Mutations in a nanobody against a carboxypeptidase regulatory-like domain

The target is a carboxypeptidase regulatory-like domain-containing protein from Bacteroidota: MKYKLTLFLVLLLASSCAVKKPKKKEDVITIQNSFDDKAVSWFTNTGTGTIKGLAKFKSKNGELRFGPEFRVELMPYSLYTEERLKKIYQNKKSGFIYLEDGVPKFTPDPEGYHKTIKTFCDKEGNFEFKNLPPGDYYIVAFMIWENQNVKTGGGLMQKVVLSDGESESVKMINF

The starting nanobody, numbered sequentially along its chain, is: QVQLQESGGGLVQPGGSLRLSCAASGTIFDDNFMGWYRQAPGKERELVASIIDDNTPYYAESVEGRFTISRDNVKNTLYLQMNSLKPEDTAMYYCRDMDSVSWGQGTQVTVSS

A model of the two together, with the target as the first chain:
């Protein structure tokens, strides 16, 4: 699990070579809330809930992309995660970023934050997470592609509250 | 920086089989989203197959049932088993780490009688 801490957010941070070095911000942001592994231990339980969604992304230059090239991650709510995602997406409930605008680095960067459930979209951009326990969740979809060796795209974030045995649907778009 | 090196391409007759390998270094392979793309002459690169974790493969319709993607996390190697090859499968095949958006240099697969 050494690279789990790097999935979406570290990919943005660690893979700065993916962008023609337009990233001007190298500062590291301190997250004040501690990550409590026990507070999120419920996340690994098996439940009967479902989260379904649609994810599509329009880049800064207007290209629309969706489909099986793009990963979607589900993570449990925590005070640490809320603070970190708010600093990235400028919102606690939903948001997006362009790859070109850069993503800050964070400290601490605990391994537990990166323990997520992962899937990918189908060819229409739909995704699904099944057998979920009730709880508060964040969904992050990160969509990077290349045009003539120049990387573009970005990320989407959505908070979801899932009641026991329920099915929630979300639409994750930036247009 | 992720480094990817493909191997296993070659010339094969229609109906034949090949197994492509992609050796990865510079990243921990266990959870990476990895894929195989191909590019035929005069065409765009297209996703052929991908895998996230050990249990979530995707296949393009044109290869489903004939190709199998797999990974060996001990060897840090991604595989593509290609069976029942057709002339339409002729292309340069590329390994990709989809998390870092890194490409290998490619390996040529040619299917001709």
């Amino acid at each position: 699990m050494k690279y789990k801490l790097t999935l979406f957010l570290v990919l943005l941070l660690a893979s700065s070579c993916a962008v023609k070095k337009p990233k001007k911000k190298e500062d590291v942001i301190t997250i004040q809330n501690s990550f409590d592994d026990k507070a999120v231990s419920w996340f690994t339980n098996t439940g009967t809930g479902t989260i379904k969604g649609l994810a599509k992304f329009k880049s800064k230059n207007g290209e629309l992309r969706f489909g099986p090239e793009f990963r979607v991650e589900l993570m449990p709510y925590s005070l640490y995660t809320e603070e970190r995602l708010k600093k990235i997406y400028q919102n606690k409930k939903s948001g997006f970023i362009y790859l070109e605008d850069g993503v800050p680095k964070f400290t601490p960067d605990p391994e537990g934050y990166h323990k997520t459930i992962k899937t990918f979209c189908d060819k229409e951009g739909n995704f699904e997470f099944k057998n979920l326990p009730p709880g508060d969740y964040y969904i992050v979809a990160f969509m990077i592609w290349e045009n003539q060796n120049v990387k573009t795209g970005g990320g989407l974030m959505q908070k979801v509250v899932l009641s026991d045995g329920e099915s929630e649907s979300v639409k994750m778009i930036n247009f | 920086q992720v480094q990817l090196q493909e191997s296993g391409g070659g010339l094969v007759q229609p109906g034949g089989s090949l197994r492509l390998s992609c050796a990865a270094s510079g990243t921990i392979f266990d959870d990476n989203f990895m894929g195989w793309y191909r590019q035929a002459p005069g065409k765009e690169r297209e996703l052929v197959a991908s895998i996230i974790d050990d249990n979530t493969p995707y296949y393009a319709e044109s290869v489903e049932g004939r190709f199998t993607i797999s990974r060996d996390n001990v060897k840090n190697t991604l595989y593509l088993q290609m069976n029942s090859l057709k002339p339409e499968d002729t292309a340069m095949y590329y390994c990709r780490d989809m998390d870092s958006v890194s490409w290998g240099q490619g390996t040529q697969v040619t299917v001709s009688s």

Every structure and effect described here comes from computational prediction, not from measurement.

1. Together, F29P in CDR1 and P57I in CDR2 are predicted to stabilize the complex greatly. Direct contacts do not explain this: position 29 has no lasting contact before or after, and position 57 only grazes target F120. The pose shifts, and binder D99 gains a salt bridge to target K118 and packing with R71, while binder F33 leaves target F70. Moving a proline between loops may reshape them, although neither mutation can be credited from this pair. The mutant becomes the working design.

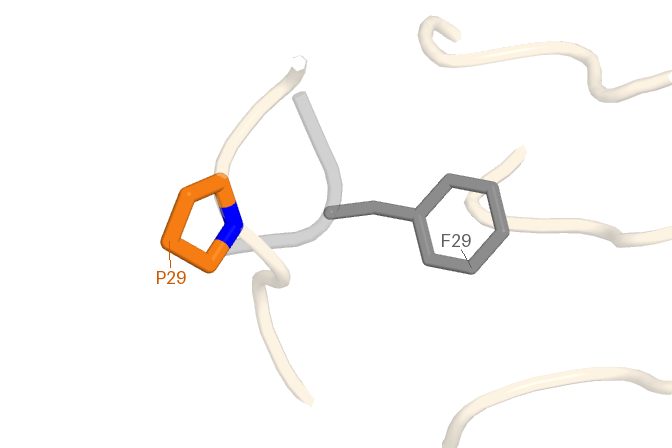
F29P, with the old binder overlaid on the new pose; old side chains are gray, new ones orange and target residues blue, though none is near enough to appear here. Each close-up shows one of several predicted models, with close polar atoms joined by dashes; a bond that most other predictions lack is treated as absent in the text.

2. For F33R in CDR1, the predicted effect is strongly negative. F33 lies against target E69, R71 and F120, whereas the mutant cannot be placed reliably. Arginine probably suits this spot poorly because it brings a positive charge beside target R71.

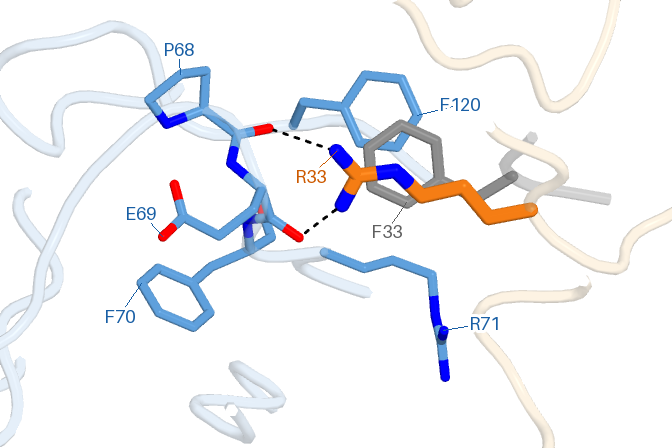
F33R with target P68, E69, F70, R71 and F120.

3. Combining F33L with I52L in CDR2 is predicted to destabilize the complex severely. F33 and I52 both contact target F120, and I52 also reaches K118 and T119. The double mutant has no dependable pose. Both positions remain hydrophobic, which suggests that shape matters, but either mutation could be responsible.

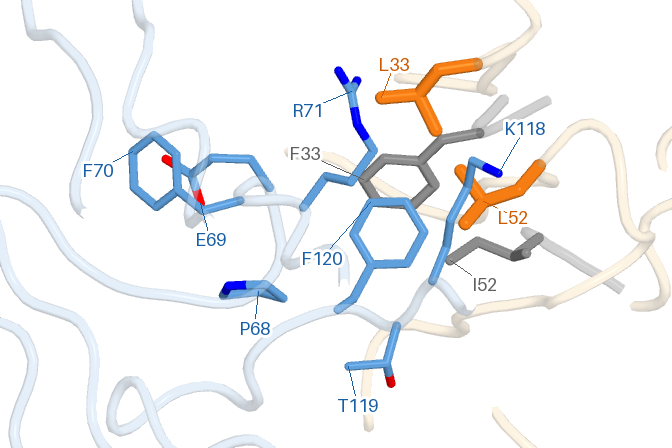
F33L and I52L with target residues including E69, R71, K118 and F120.

4. S50Y in CDR2 has a large negative predicted effect. The serine sits at the fringe of target P68 and F120, and with tyrosine the binding mode becomes uncertain. There may be too little room for a ring.

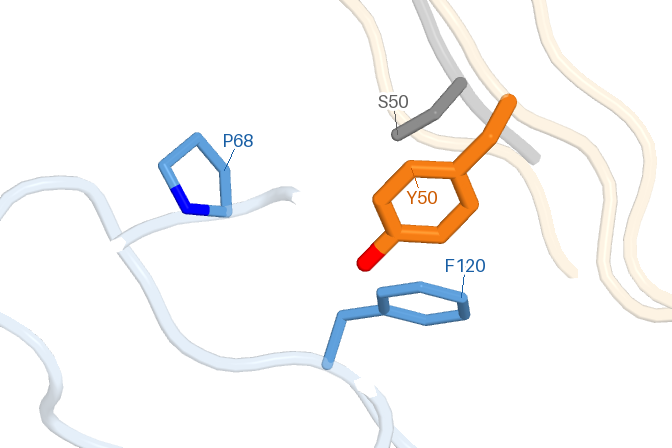
S50Y with target P68 and F120.

5. Y58R in CDR2, paired with S100G in CDR3, is predicted to destabilize the complex. Y58 spans target P68 and F120; arginine keeps F120 and hydrogen-bonds to the C121 backbone but gives up P68. Position 100 only brushes target K151 either way. In the shifted pose, binder D31 gains a backbone hydrogen bond to target R71, but binder L47 leaves target E69, and the salt bridges from binder E61 and D99 to target K123 and K118 break. The two mutations cannot be judged separately.

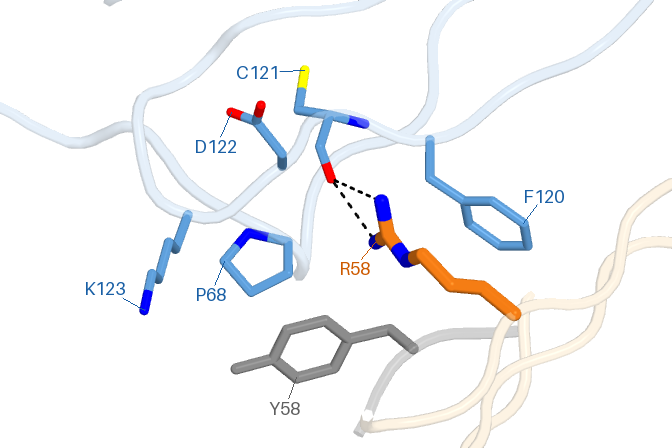
Y58R with target P68, F120, C121, D122 and K123.

6. With Y58I alone, the predicted effect is strongly negative. Isoleucine also retains target F120 and loses P68. The pose moves, and although binder F33 picks up target F70, the same L47, E61 and D99 contacts disappear. Tyrosine's broad ring seems to bridge the target's proline and phenylalanine as neither replacement can.

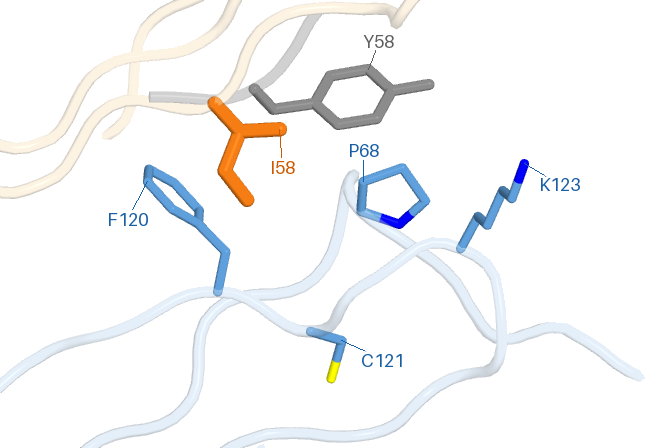
Y58I with target P68, F120, C121 and K123.

7. F33T is predicted to stabilize the complex. Threonine gives up the contact with target E69, keeps F120, and hydrogen-bonds to R71, against which phenylalanine only rested. As the pose adjusts, binder D31 and I52 also engage R71 and binder T56 meets target K118. Binder I52 loses target T119, and D99 loses its K118 salt bridge and its packing with R71. A small residue offering both a hydroxyl and a methyl group appears well suited to neighboring charged and aromatic partners. T33 enters the working design.

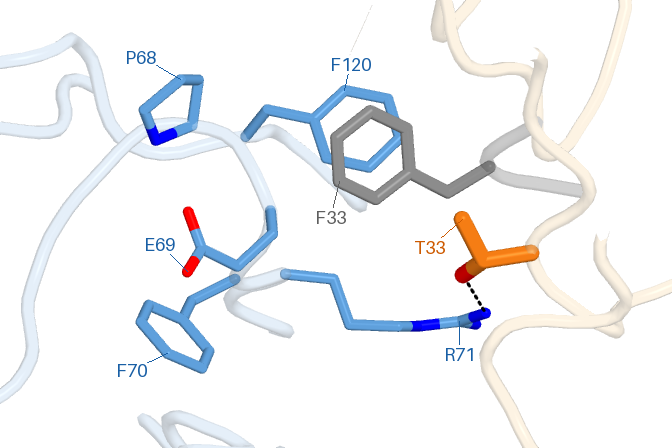
F33T with target P68, E69, F70, R71 and F120.

8. I52T is predicted to weaken the complex greatly. Isoleucine nestles against target R71, K118 and F120, and the threonine mutant finds no reliable placement. The aromatic ring and the hydrocarbon stems of the two basic residues probably call for a larger nonpolar partner.

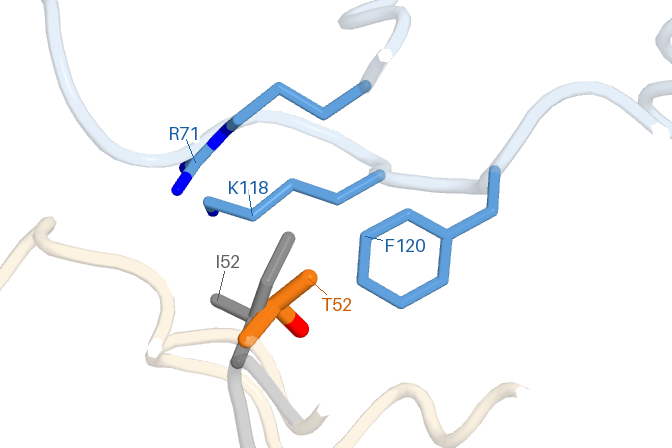
I52T overlaid on the earlier pose, with target R71, K118 and F120.

9. The predicted effect of D31Y in CDR1 is large and negative. The backbone hydrogen bond from D31 to target R71 is lost, and tyrosine lies against target H114 instead. Since that bond uses the main chain, the ring may act by displacing the loop; losing a negative charge near a basic surface could also contribute.

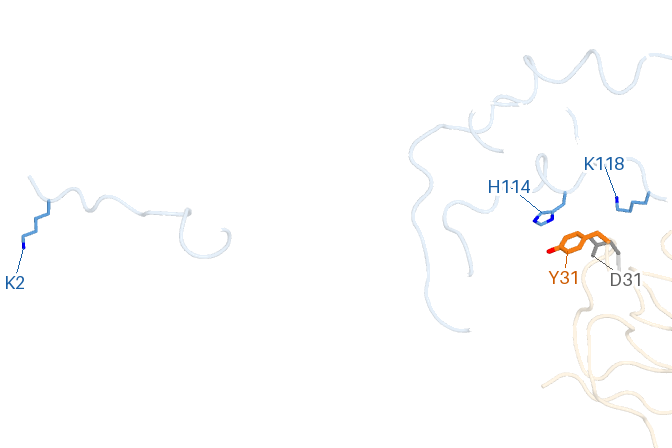
D31Y with target K2, H114 and K118.

10. R96K in CDR3 has a positive predicted effect. Lysine preserves the salt bridge to target E146, and binder M98 gains a backbone hydrogen bond to target K151. The slimmer side chain may let the loop settle better, even though its own charge now lies close to that of K151. The working design takes K96.

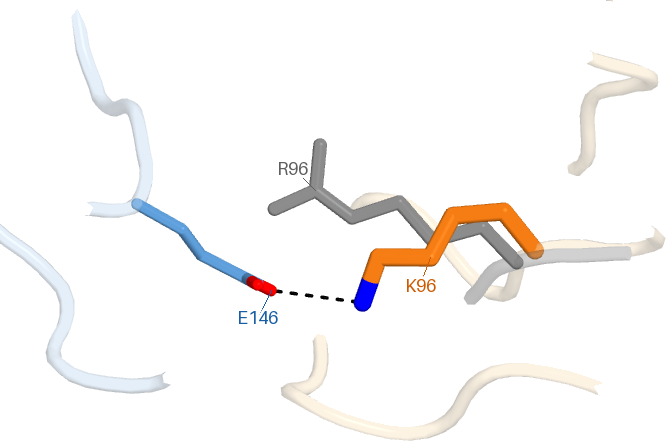
R96K with target E146.

11. S50Y, now in the background containing T33 and K96, is again predicted to destabilize the complex severely. Serine makes only a glancing contact with target F120, and the mutant's placement is unresolved. Shrinking residue 33 does not seem to have made room for tyrosine.

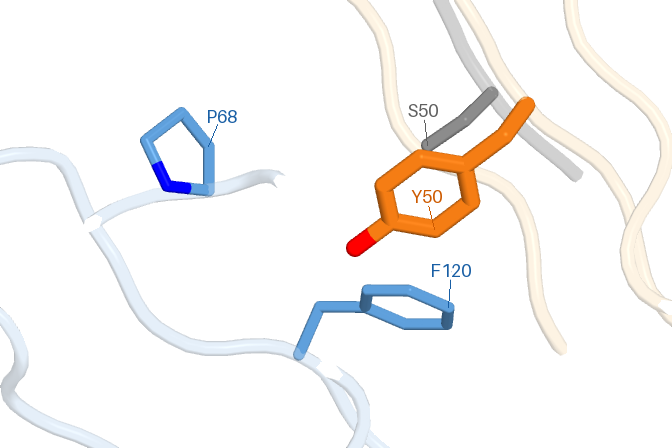
S50Y with target P68 and F120.

12. For N32D in CDR1 together with D99F in CDR3, the predicted effect is strongly negative. Position 32 remains at the edge of target R71, but position 99 trades its salt bridge with R71 for contact with L7, near the target's N terminus. Among other rearrangements, binder M98 moves from target E69 to R71, and binder D31 replaces T56 against target K118. The lost ion pair is a plausible cause, though neither mutation is tested alone.

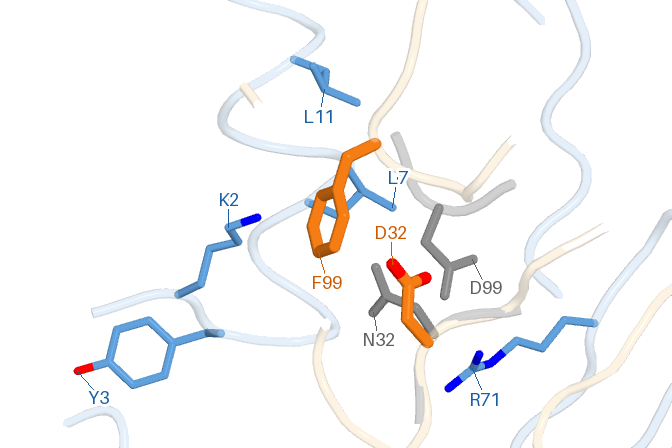
D99F and N32D, with the old binder overlaid on the new pose, and target K2, Y3, L7, L11 and R71.

13. V101R in CDR3 is predicted to destabilize the complex greatly. Valine rests against target K151, whereas the arginine mutant yields no trustworthy pose. A long cation probably fits badly beside that lysine, with binder K96 already nearby.

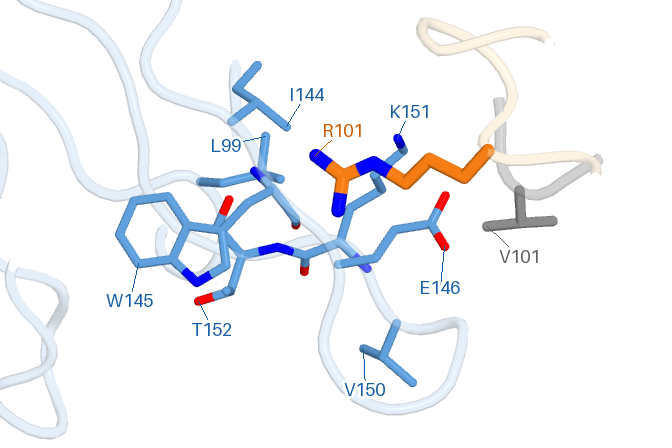
V101R overlaid on the earlier pose, with target residues including I144, W145, E146 and K151.

14. V101Q has a negative predicted effect. Glutamine reaches target W145 and E146 as well as K151, and binder L47 gains target P68. However, binder K96 draws away from K151 and loses its salt bridge to E146, and the M98 backbone bond to K151 disappears. Both longer replacements fare worse than valine, suggesting that a compact residue leaves space for these polar interactions.

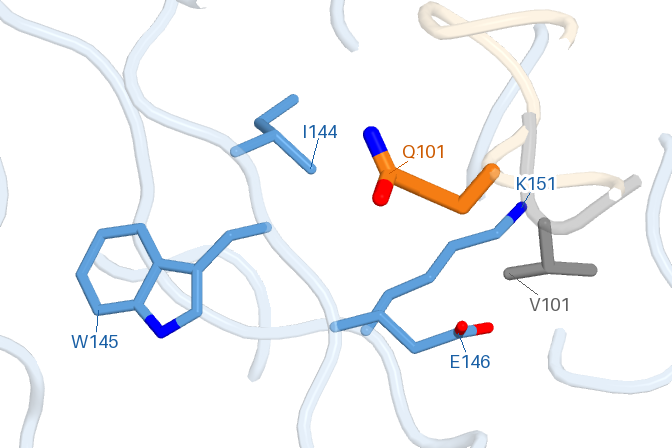
V101Q, with the old binder overlaid on the new pose, and target I144, W145, E146 and K151.

15. T33A combined with the reversion K96R is predicted to destabilize the complex severely. Alanine still touches target F120 but cannot hydrogen-bond to R71, and arginine makes only marginal contact with target E146. The pose shifts, bringing binder L47 and S50 against target P68 and F120 but breaking the M98 bond to target K151. Mutant 10 suggests that arginine explains part of the decline; the share due to alanine is unknown.

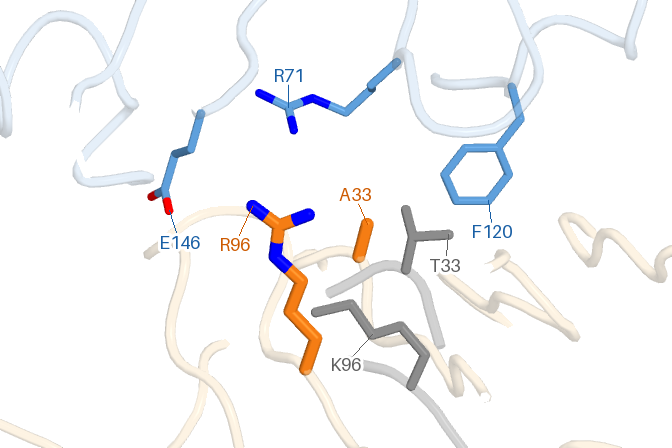
T33A and K96R with target R71, F120 and E146.

16. The reversion I57P has a large negative predicted effect. Either residue merely skims target F120, but with proline the adjacent T56 loses target K118 and T119, while binder S50 moves against F120. Proline's restricted backbone probably changes how CDR2 is presented, which suggests that P57I contributes to the gain in mutant 1.

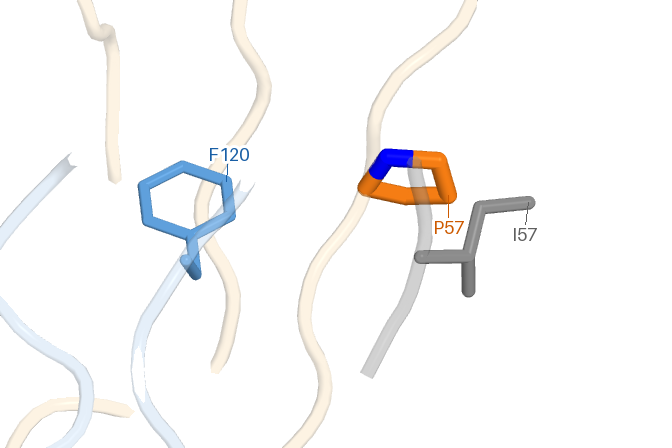
I57P with target F120.

17. S100T is predicted to destabilize the complex. The backbone hydrogen bond from this position to target K151 survives, but the pose moves. Binder K96 loses its salt bridge to target E146 and binder T56 leaves target K118, while binder S50 and W103 gain packing with target F120 and E146, respectively. The added methyl branch may disturb the seating of CDR3.

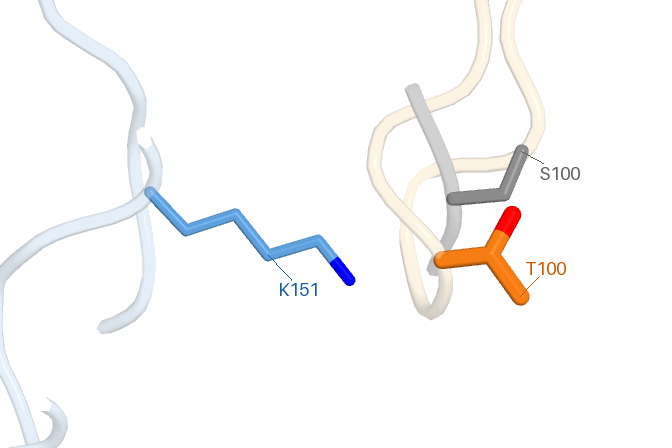
S100T with target K151.

18. For T56Q in CDR2, the predicted effect is strongly negative. Threonine lies along target K118, T119 and F120, and the glutamine mutant has no well-defined binding mode. A short, branched side chain may fit this strand more snugly than a long, flexible amide.

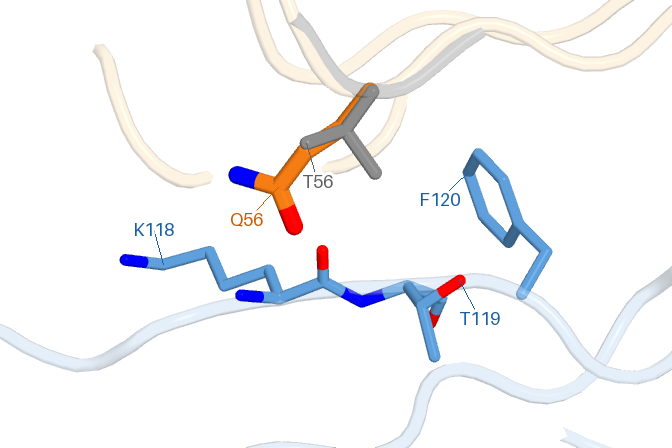
T56Q overlaid on the earlier pose, with target K118, T119 and F120.

The best design is mutant 10, which carries F29P, F33T, P57I and R96K. It has a confidently modelled interface and is predicted to form a much more stable complex than the starting nanobody.

Its sequence is: QVQLQESGGGLVQPGGSLRLSCAASGTIPDDNTMGWYRQAPGKERELVASIIDDNTIYYAESVEGRFTISRDNVKNTLYLQMNSLKPEDTAMYYCKDMDSVSWGQGTQVTVSS

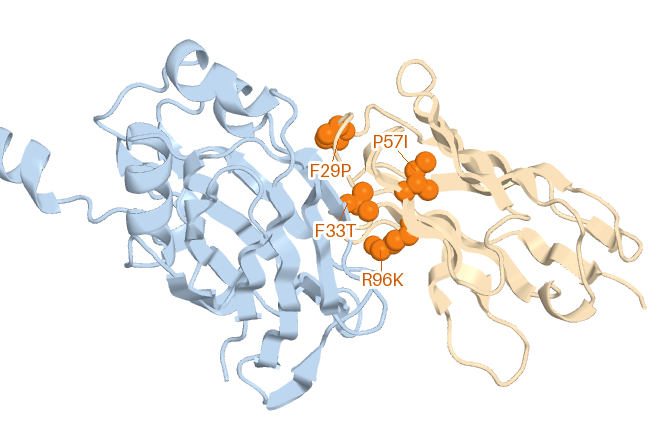
The whole final complex, with the target pale blue, the binder pale orange and side chains that differ from the start as orange spheres.

The predictions favor a binder that pairs close packing around target F120 with polar partners for target R71. Binder I52 supplies branched hydrocarbon, Y58 an aromatic ring reaching target P68, and T56 a short side chain along target K118 to F120. R71 takes hydrogen bonds from binder T33 and the D31 backbone, and a salt bridge from D99. In the framework, L47 contacts target E69 and E61 pairs with target K123.

At target E146 and K151, the predictions favor lysine at binder position 96, serine at 100 and compact valine at 101. In this arrangement, K96 and W103 engage E146, while the backbones of M98 and S100 bond to K151.

The predictions disfavor arginine at binder positions 33 and 101 beside basic target residues, tyrosine at 31 or 50, threonine at 52, longer side chains at 56 or 101, loss of the ring at 58, and proline at 57. Extra contacts appear to be of little use when they displace the existing salt bridges and backbone hydrogen bonds.